The target was a DUF4926 domain-containing protein.

Target sequence: MSKFQLFDGVKLTENIPLTDGGIAPIGTVGAIVEILKNGEAYLVEFFGDWVKYNDQENFVSATQTEKGAFMETIGVEIVYPHQLILIVPAKEMMKVKA

Starting nanobody, numbered sequentially along its chain: QVQLVESGGGLVQAGGSLRLSCAASGITSSNIILAWYRQDPGKQRALVARISVDLTAYYDDSVKGRFTISRDNAKNTVHLQMNSLKPEDTAVYYCNALDDDEIVMYWGQGTQVTVSS

Folding the sequences together gives this model.
């Protein structure tokens, strides 16, 4: 059984370089989007700040509680289990979205 | 040596369609997830769609119902059919291959898609 399941909410335990430049710092939250080699590694979608589309369909800053708010994707990277800790199990993530 | 070569990008009017193709060569692993990402200027690349070897597909909510990902396992090609295109779909689109066995992913060079109003 792998340490993390698909769609678990996780956070980084160390800084990770991003493919398009910059760093996802320790504490950055993400979601497991693929399990590699039976849990030896994971593909994780990492999230930045809360944003929303305004009336003119531009991204603007938002708070978590604003209507239409979502977290911006800042990267999708391969990471290893020691680089992650669980914060929200997948079944809890599905309940929050419903 | 793994290579991913995208094609099919270009200029299209809003409401139009494009079909992106990606030819993958040098892949020897049997469990490869193929995907399309896109990158707006000044942004990080974000997932558009991905497809597993068993043809199970996932789509970002912004493209569901308009885009279709497909793959031909015999030829190691992946396609993205993009219908009902909007100006906000304008981006560089990248082919991606995620190799489960080697724990590595590969990127193509990108192909520009421009949707004019």
């Amino acid at each position: 059984m792998s340490k993390f399941q698909l769609f678990d909410g996780v956070k980084l335990t160390e800084n990770i370089p991003l493919t398009d430049g910059g760093i996802a710092p320790i504490g950055t939250v993400g979601a497991i989007v693929e399990i590699l080699k039976n849990g030896e590694a994971y593909l994780v979608e990492f999230f930045g700040d809360w944003v929303k589309y305004n009336d003119q369909e531009n991204f603007v800053s938002a708070t978590q509680t604003e209507k239409g708010a979502f977290m911006e994707t800042i990267g999708v990277e391969i990471v290893y289990p020691h680089q992650l800790i669980l914060i929200v199990p997948a079944k809890e993530m599905m309940k929050v979205k419903a | 040596q793994v290579q991913l070569v995208e094609s099919g990008g270009g200029l299209v009017q809003a409401g139009g369609s494009l079909r992106l193709s990606c030819a993958a060569s040098g892949i020897t692993s049997s469990n490869i997830i193929l995907a399309w990402y896109r990158q707006d200027p000044g942004k990080q690349r974000a997932l558009v769609a991905r497809i597993s070897v068993d043809l199970t597909a996932y789509y970002d909510d912004s493209v569901k119902g308009r885009f279709t990902i497909s793959r031909d396992n015999a030829k190691n090609t992946v396609h993205l059919q993009m219908n009902s295109l909007k100006p906000e779909d304008t981006a560089v689109y990248y082919c991606n291959a995620l190799d489960d066995d080697e724990i590595v992913m590969y990127w193509g060079q990108g192909t520009q898609v421009t949707v004019s109003s």

All structures and binding effects described here were computed rather than measured.

In our computational screen, the first step, Y58F/D100S, was predicted to strengthen binding. In CDR2, Y58 had made no steady contact, whereas the phenylalanine rested against target F7. In CDR3, D100 had touched target L36 and hydrogen bonded to the backbone of target K37. The serine made a backbone-to-backbone hydrogen bond with that lysine, and binder I103 picked up a contact with target L36. A small, neutral side chain may have let the loop settle better, but the two changes came together, so neither can take the credit alone. Both went into the working design.

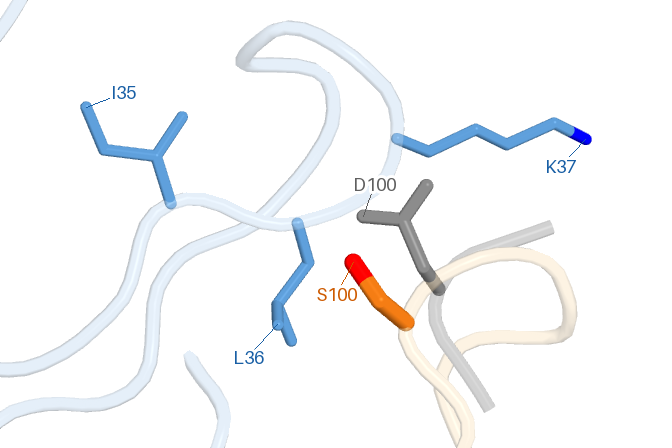
D100S beside target I35, L36 and K37, with the old side chain in gray, the new one in orange and target residues in blue. Throughout, dashed lines are the polar contacts of just the one model drawn; the text counts only contacts that most of the models share.

L98F/S100Q seemed to diminish predicted affinity sharply. L98, in CDR3, had nestled among target E34, L36, L43 and I78, a mostly hydrophobic patch. The variant could not be placed reliably on the target, so there were no new contacts to inspect. Crowding by two larger side chains was one possible cause, and the pair was dropped.

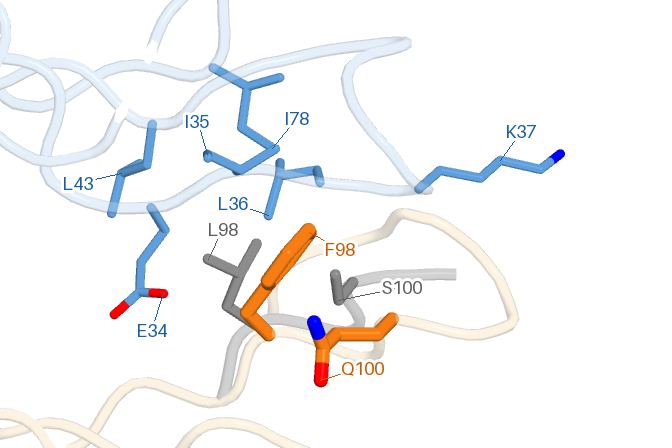
L98F/S100Q laid onto the earlier design's pose, near target E34, L36, K37, L43 and I78.

In the R50I variant, the modelled interaction with the target was roughly preserved. This CDR2 arginine had formed a salt bridge with target E34 and a hydrogen bond to the backbone of target V33. Isoleucine kept only a packing contact with the glutamate, while binder L47 gained one with the valine. The polar bonds may have been worth little once the cost of shedding water was paid, or the new packing may have compensated. With no clear gain, R50 stayed.

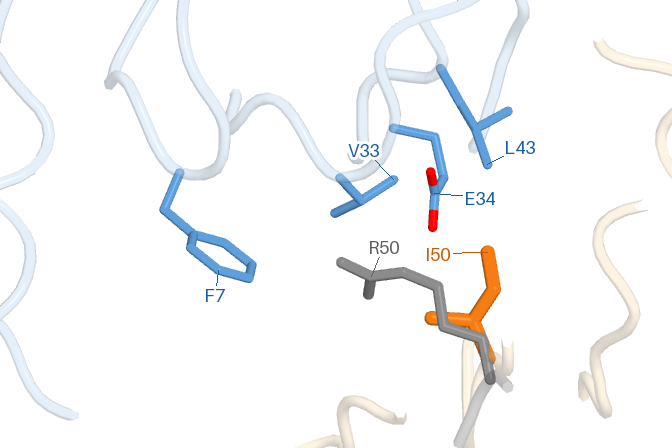
R50I with target F7, V33, E34 and L43.

Introduced into CDR3, D101R gave a computed affinity that was severely compromised. Both side chains only grazed target K37, and the one new contact, between binder S100 and target L36, did not explain the loss. A plausible reading is electrostatic: an aspartate can attract a nearby lysine without a close contact, whereas an arginine would repel it. D101 was retained.

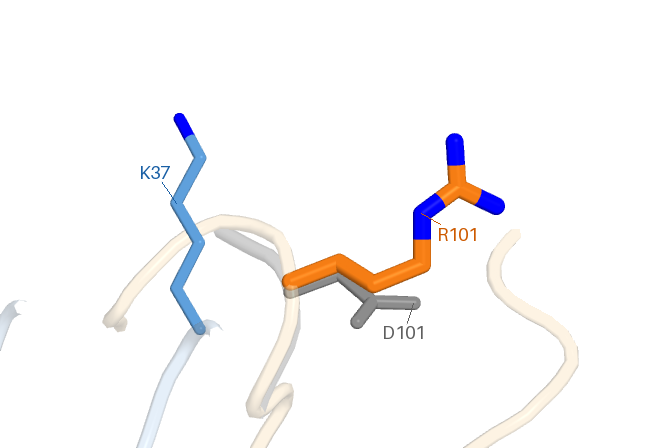
D101R next to target K37.

The next step, F58Y/D101S, was predicted to weaken binding greatly. The restored tyrosine lay against target F7 as the phenylalanine had, and the serine, like the aspartate, hardly reached target K37. Binder E88 also came close to the like-charged target E57. The result fitted a role for the negative charge at binder position 101, although the tyrosine could have contributed too. Neither change was kept.

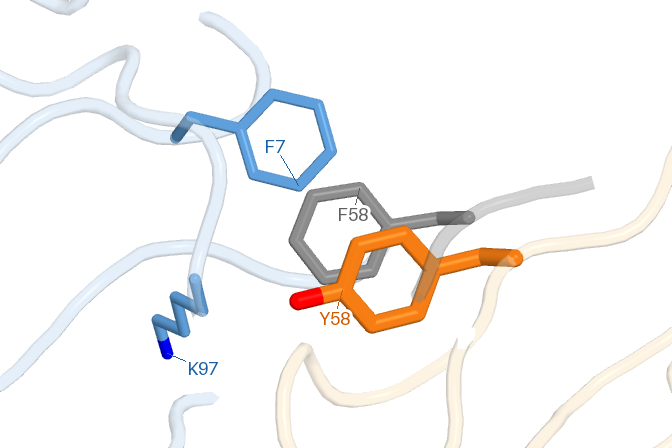
F58Y with target F7 and K97.

V104L appeared to lower affinity in the model. This CDR3 residue only brushed target I78, whether as valine or leucine, so its own contacts offered no explanation. Binder E88 again approached target E57, which may have added some repulsion. The working design kept its valine.

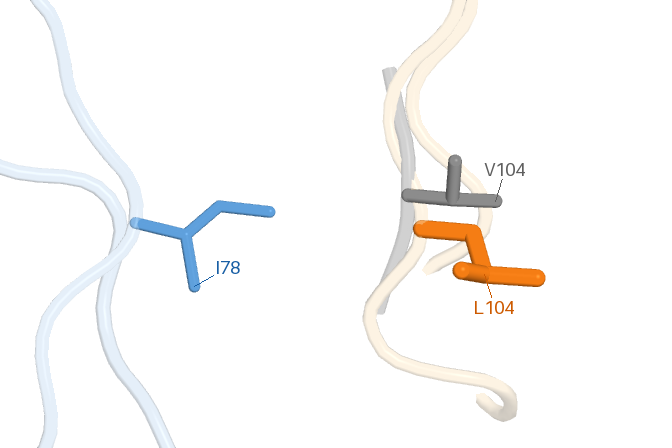
V104L beside target I78.

With I33T in CDR1, the predicted interaction was weakened. The isoleucine had leaned on target E34, which the shorter threonine scarcely reached, and binder Q44 lost its hydrogen bond to the backbone of target D20. Even a charged residue such as glutamate has methylene groups that a nonpolar neighbour can cover, and losing that cover may have been the cost. The change was set aside.

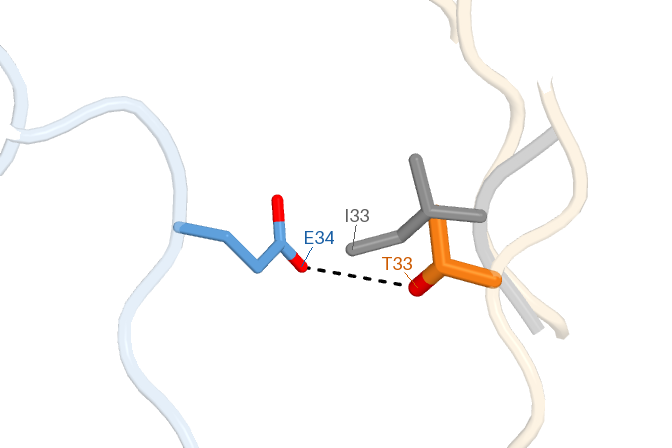
I33T next to target E34.

Placed in CDR3, M105I left the expected affinity badly compromised. Isoleucine still touched target L43 and I78, as methionine had, but the nanobody's framework lost hydrogen bonds from Q39 to target D20 and from Q44 to the backbone of target D20 and G21. A new salt bridge between binder D60 and target K97 did not make up the difference. The stiffer, beta-branched side chain may have altered how the whole nanobody sat, and it was not adopted.

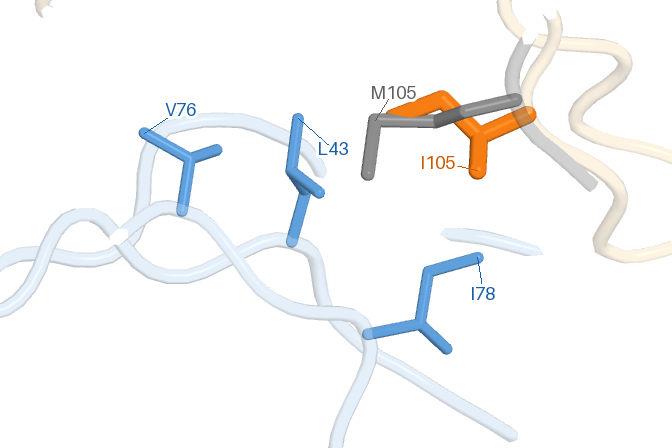
M105I among target L43, V76 and I78.

In the screen, F58S was predicted to leave binding about the same. Serine gave up the contact with target F7, and binder R50 lost its hydrogen bond to target V33 along with its packing against target V33 and E34. The aromatic contact gained in the first step therefore looked dispensable, as did these arginine contacts. The working design continued with F58.

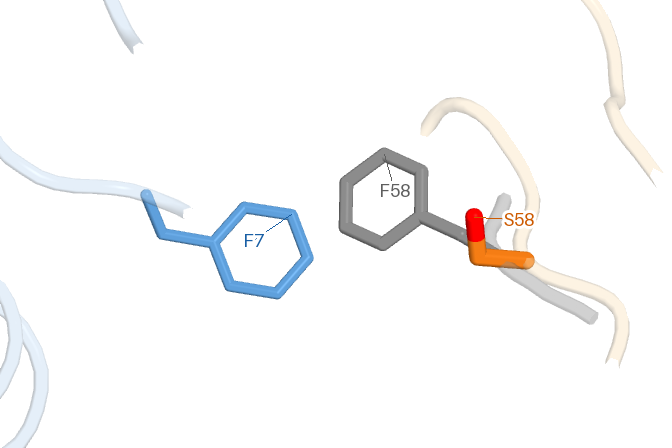
F58S beside target F7.

F58L/L98R seemed to cut the computed affinity steeply. Leucine at binder position 58 maintained the contact with target F7. Arginine at 98 formed a salt bridge with target E34 and still touched target L43, but it lost target L36 and I78, and binder Q44 and R50 each lost a hydrogen bond to the target backbone. Since position 58 had tolerated serine, the likelier problem was a charged group in a largely nonpolar patch, though this pair did not isolate it. Both changes were discarded.

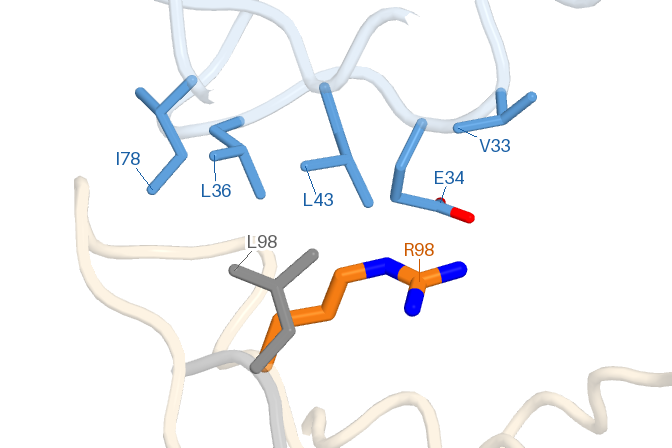
L98R among target V33, E34, L36, L43 and I78.

In the L98M/S100R variant, the modelled interaction was far weaker. No dependable bound structure emerged, leaving the fate of the leucine's packing and the serine's backbone bond unknown. Methionine is usually a mild replacement for leucine, while arginine would bring bulk and positive charge near target K37, but their effects could not be separated. The working design stayed as it was.

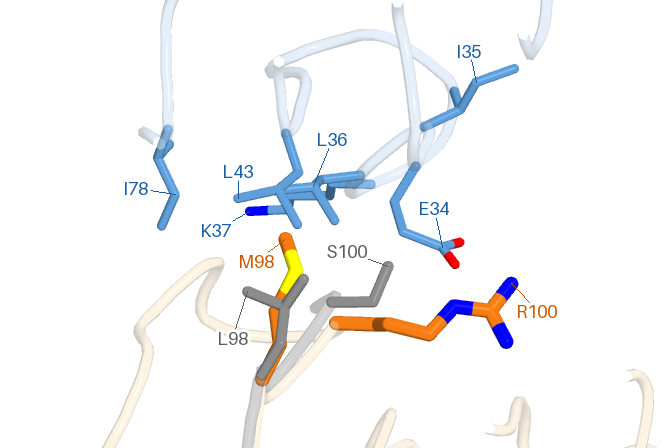
L98M/S100R superimposed on the earlier design's pose, with target E34, L36, K37, L43 and I78.

Introduced on its own, L98G gave a predicted affinity that was greatly reduced. With no side chain, glycine made none of the leucine's contacts with target E34, L36, L43 and I78. The hydrogen bonds from binder Q39 and Q44 to the target's D20 and G21 loop also disappeared, and new contacts by binder L47 and S100 did not compensate. This was the most direct evidence that L98 acted as a hydrophobic anchor, and the leucine remained.

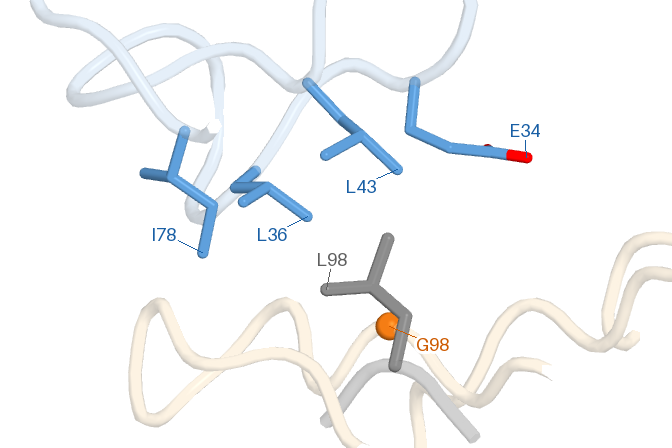
L98G with target E34, L36, L43 and I78.

L98I/I103L was predicted to weaken binding substantially. Each CDR3 residue became its isomer, yet position 98 lost target E34 and I78, and position 103 lost target Y80 while holding on to target L36, K37 and A41. The backbone hydrogen bond to target K37 shifted from binder S100 to D101. Because size and hydrophobicity hardly changed, the result suggested that this surface was sensitive to where a side chain branched. The pair was not carried forward.

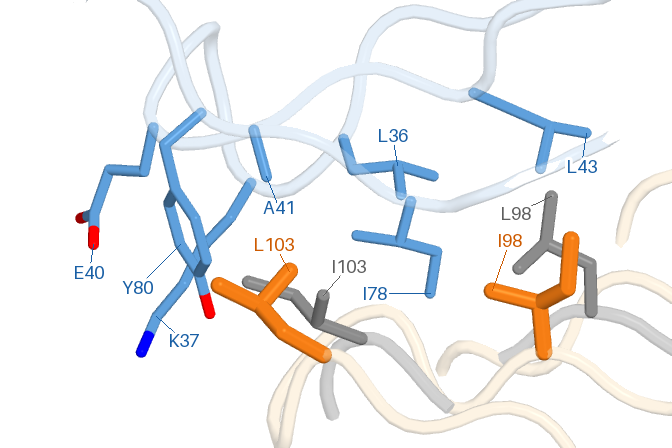
L98I/I103L against target L36, K37, A41, L43, I78 and Y80.

I33N/M105I appeared to diminish the modelled affinity heavily. Asparagine kept the packing against target E34 and added a hydrogen bond to it, while isoleucine at 105 touched target I78 but no longer L43. Binder Q39 and Q44 again lost hydrogen bonds to target D20. M105I alone had already been very costly, so all that could be said of the asparagine was that it did not rescue the design. Neither change was retained.

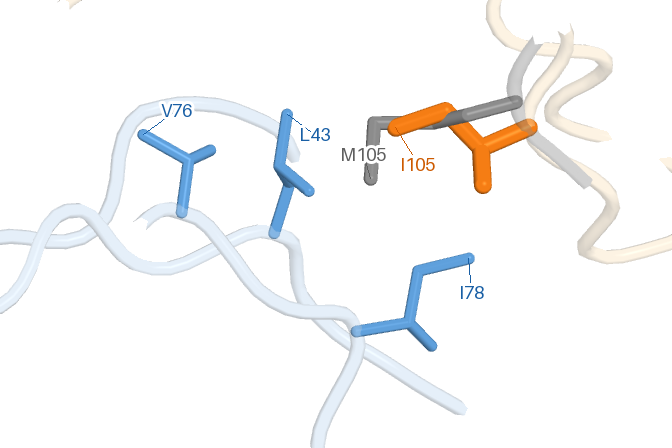
M105I, from the I33N/M105I variant, with target L43, V76 and I78.

For L98P/I103M, the computed interaction was drastically weakened, and the binding orientation was too uncertain to interpret. The original residues had together covered the target surface around L36, A41, L43 and I78. Proline restricts the backbone and lacks an amide hydrogen, so it may have distorted CDR3 as well as disturbing that packing. The methionine's share was unknown, and both were dropped.

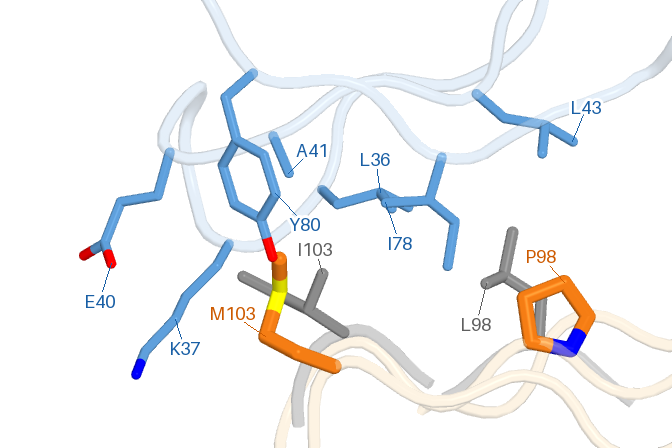
L98P/I103M laid onto the earlier design's pose, near target L36, A41, L43, I78 and Y80.

Built into the binder, L98F/D101F gave a much poorer predicted affinity, again without a trustworthy complex. It replaced both the leucine on the hydrophobic patch and the aspartate near target K37 with aromatic rings. Each position had already been sensitive to a single change, so either could have accounted for the loss. The working design was left alone.

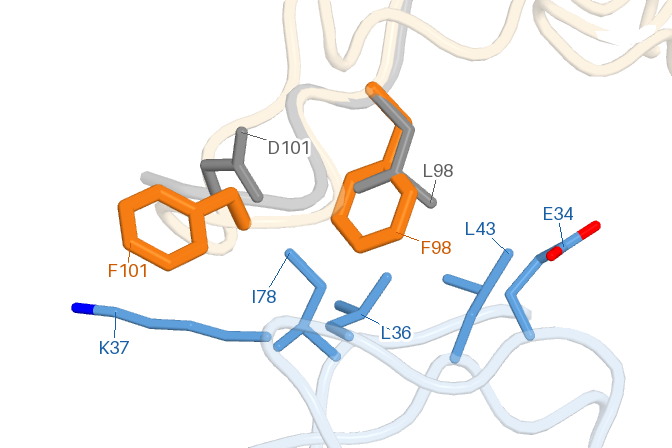
L98F/D101F overlaid on the earlier design's pose, with target E34, L36, K37, L43 and I78.

In our screen, L98N/I103M was predicted to weaken binding severely. The model settled on no clear placement, so the explanation had to rest on chemistry. Asparagine is close to leucine in shape, but its polar amide would be a poor partner for target L36 and L43. I103M was never tested alone and may have added to the damage. This pair was also rejected.

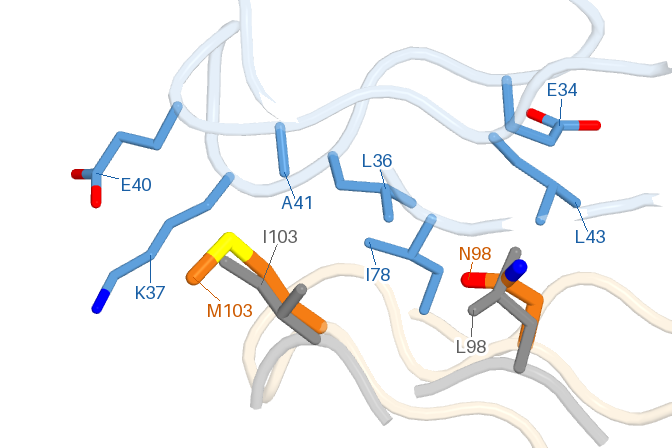
L98N/I103M with target E34, L36, K37, A41, L43 and I78.

M105R seemed to enhance the predicted affinity. Methionine had made only nonpolar contacts, with target L43 and I78. Arginine kept the one with I78 and added a salt bridge to target E77, a hydrogen bond to target T19 and another to the backbone of target V76. Its long, unbranched stem probably stood in for methionine in a way isoleucine could not, while its charged tip reached polar partners at the edge of the patch. That apparently outweighed losing its own contact with target L43 and those of binder L98 with target E34 and I78. M105R joined the working design.

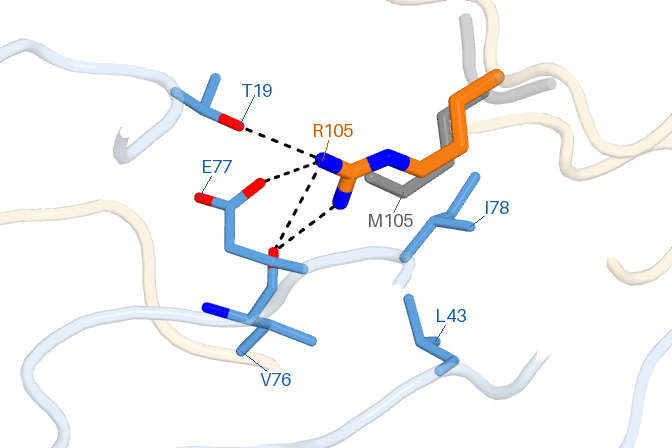
M105R among target T19, L43, V76, E77 and I78.

In the R50N/S100F variant, made on that updated design, the modelled interaction was much weaker. Binder R50 had paired with target E34, and S100 had bonded to the backbone of target K37, but no reliable structure showed what replaced them. The earlier tolerance of R50I cast some suspicion on the bulky phenylalanine, although asparagine need not behave like isoleucine. Neither change was taken up.

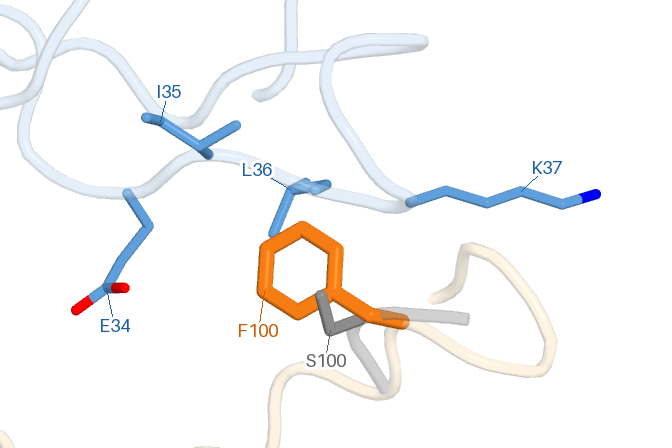
S100F laid onto the earlier design's pose, beside target E34, I35, L36 and K37.

The best design overall was Y58F/D100S/M105R. It was predicted to bind far better than the starting nanobody, and its interface was modelled with confidence.

Final sequence: QVQLVESGGGLVQAGGSLRLSCAASGITSSNIILAWYRQDPGKQRALVARISVDLTAFYDDSVKGRFTISRDNAKNTVHLQMNSLKPEDTAVYYCNALDSDEIVRYWGQGTQVTVSS

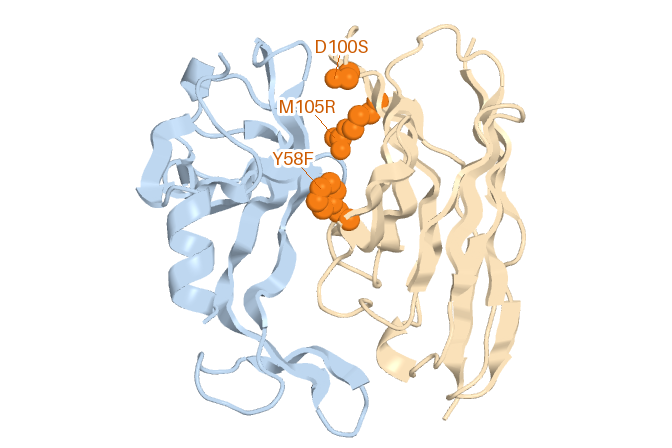
The whole final complex, with the target in pale blue, the binder in pale orange and the Y58F/D100S/M105R side chains as orange spheres.

Taken together, the predictions favored a binder whose CDR3 covered the target's hydrophobic L36, A41, L43 and I78 surface with closely fitting aliphatic side chains: leucine at 98 and, on the weaker evidence of paired changes, isoleucine at 103. At binder position 105 they favored arginine, which could lie along target I78 and still reach target E77 and T19. They also preferred a small serine at 100, bonded to the backbone of target K37, together with aspartate at 101, valine at 104 and isoleucine at 33 against target E34. Binder positions 50 and 58 were more forgiving, at least for the single changes tried.

The binder's framework, which was never varied, supplied much of the remaining interface. Q39, Q44 and R45 held the target's D20 loop, Y37 lay against target V76, and K43 paired with target E72. The predictions argued against removing or reshaping the side chain at 98, putting isoleucine at 105 or giving up the negative charge at 101, and every pair that placed a large residue at 100 fared poorly. A new salt bridge or hydrogen bond was not enough in itself, and was favored where the side chain could reach its polar partner while the leucine anchor stayed on target L36 and L43.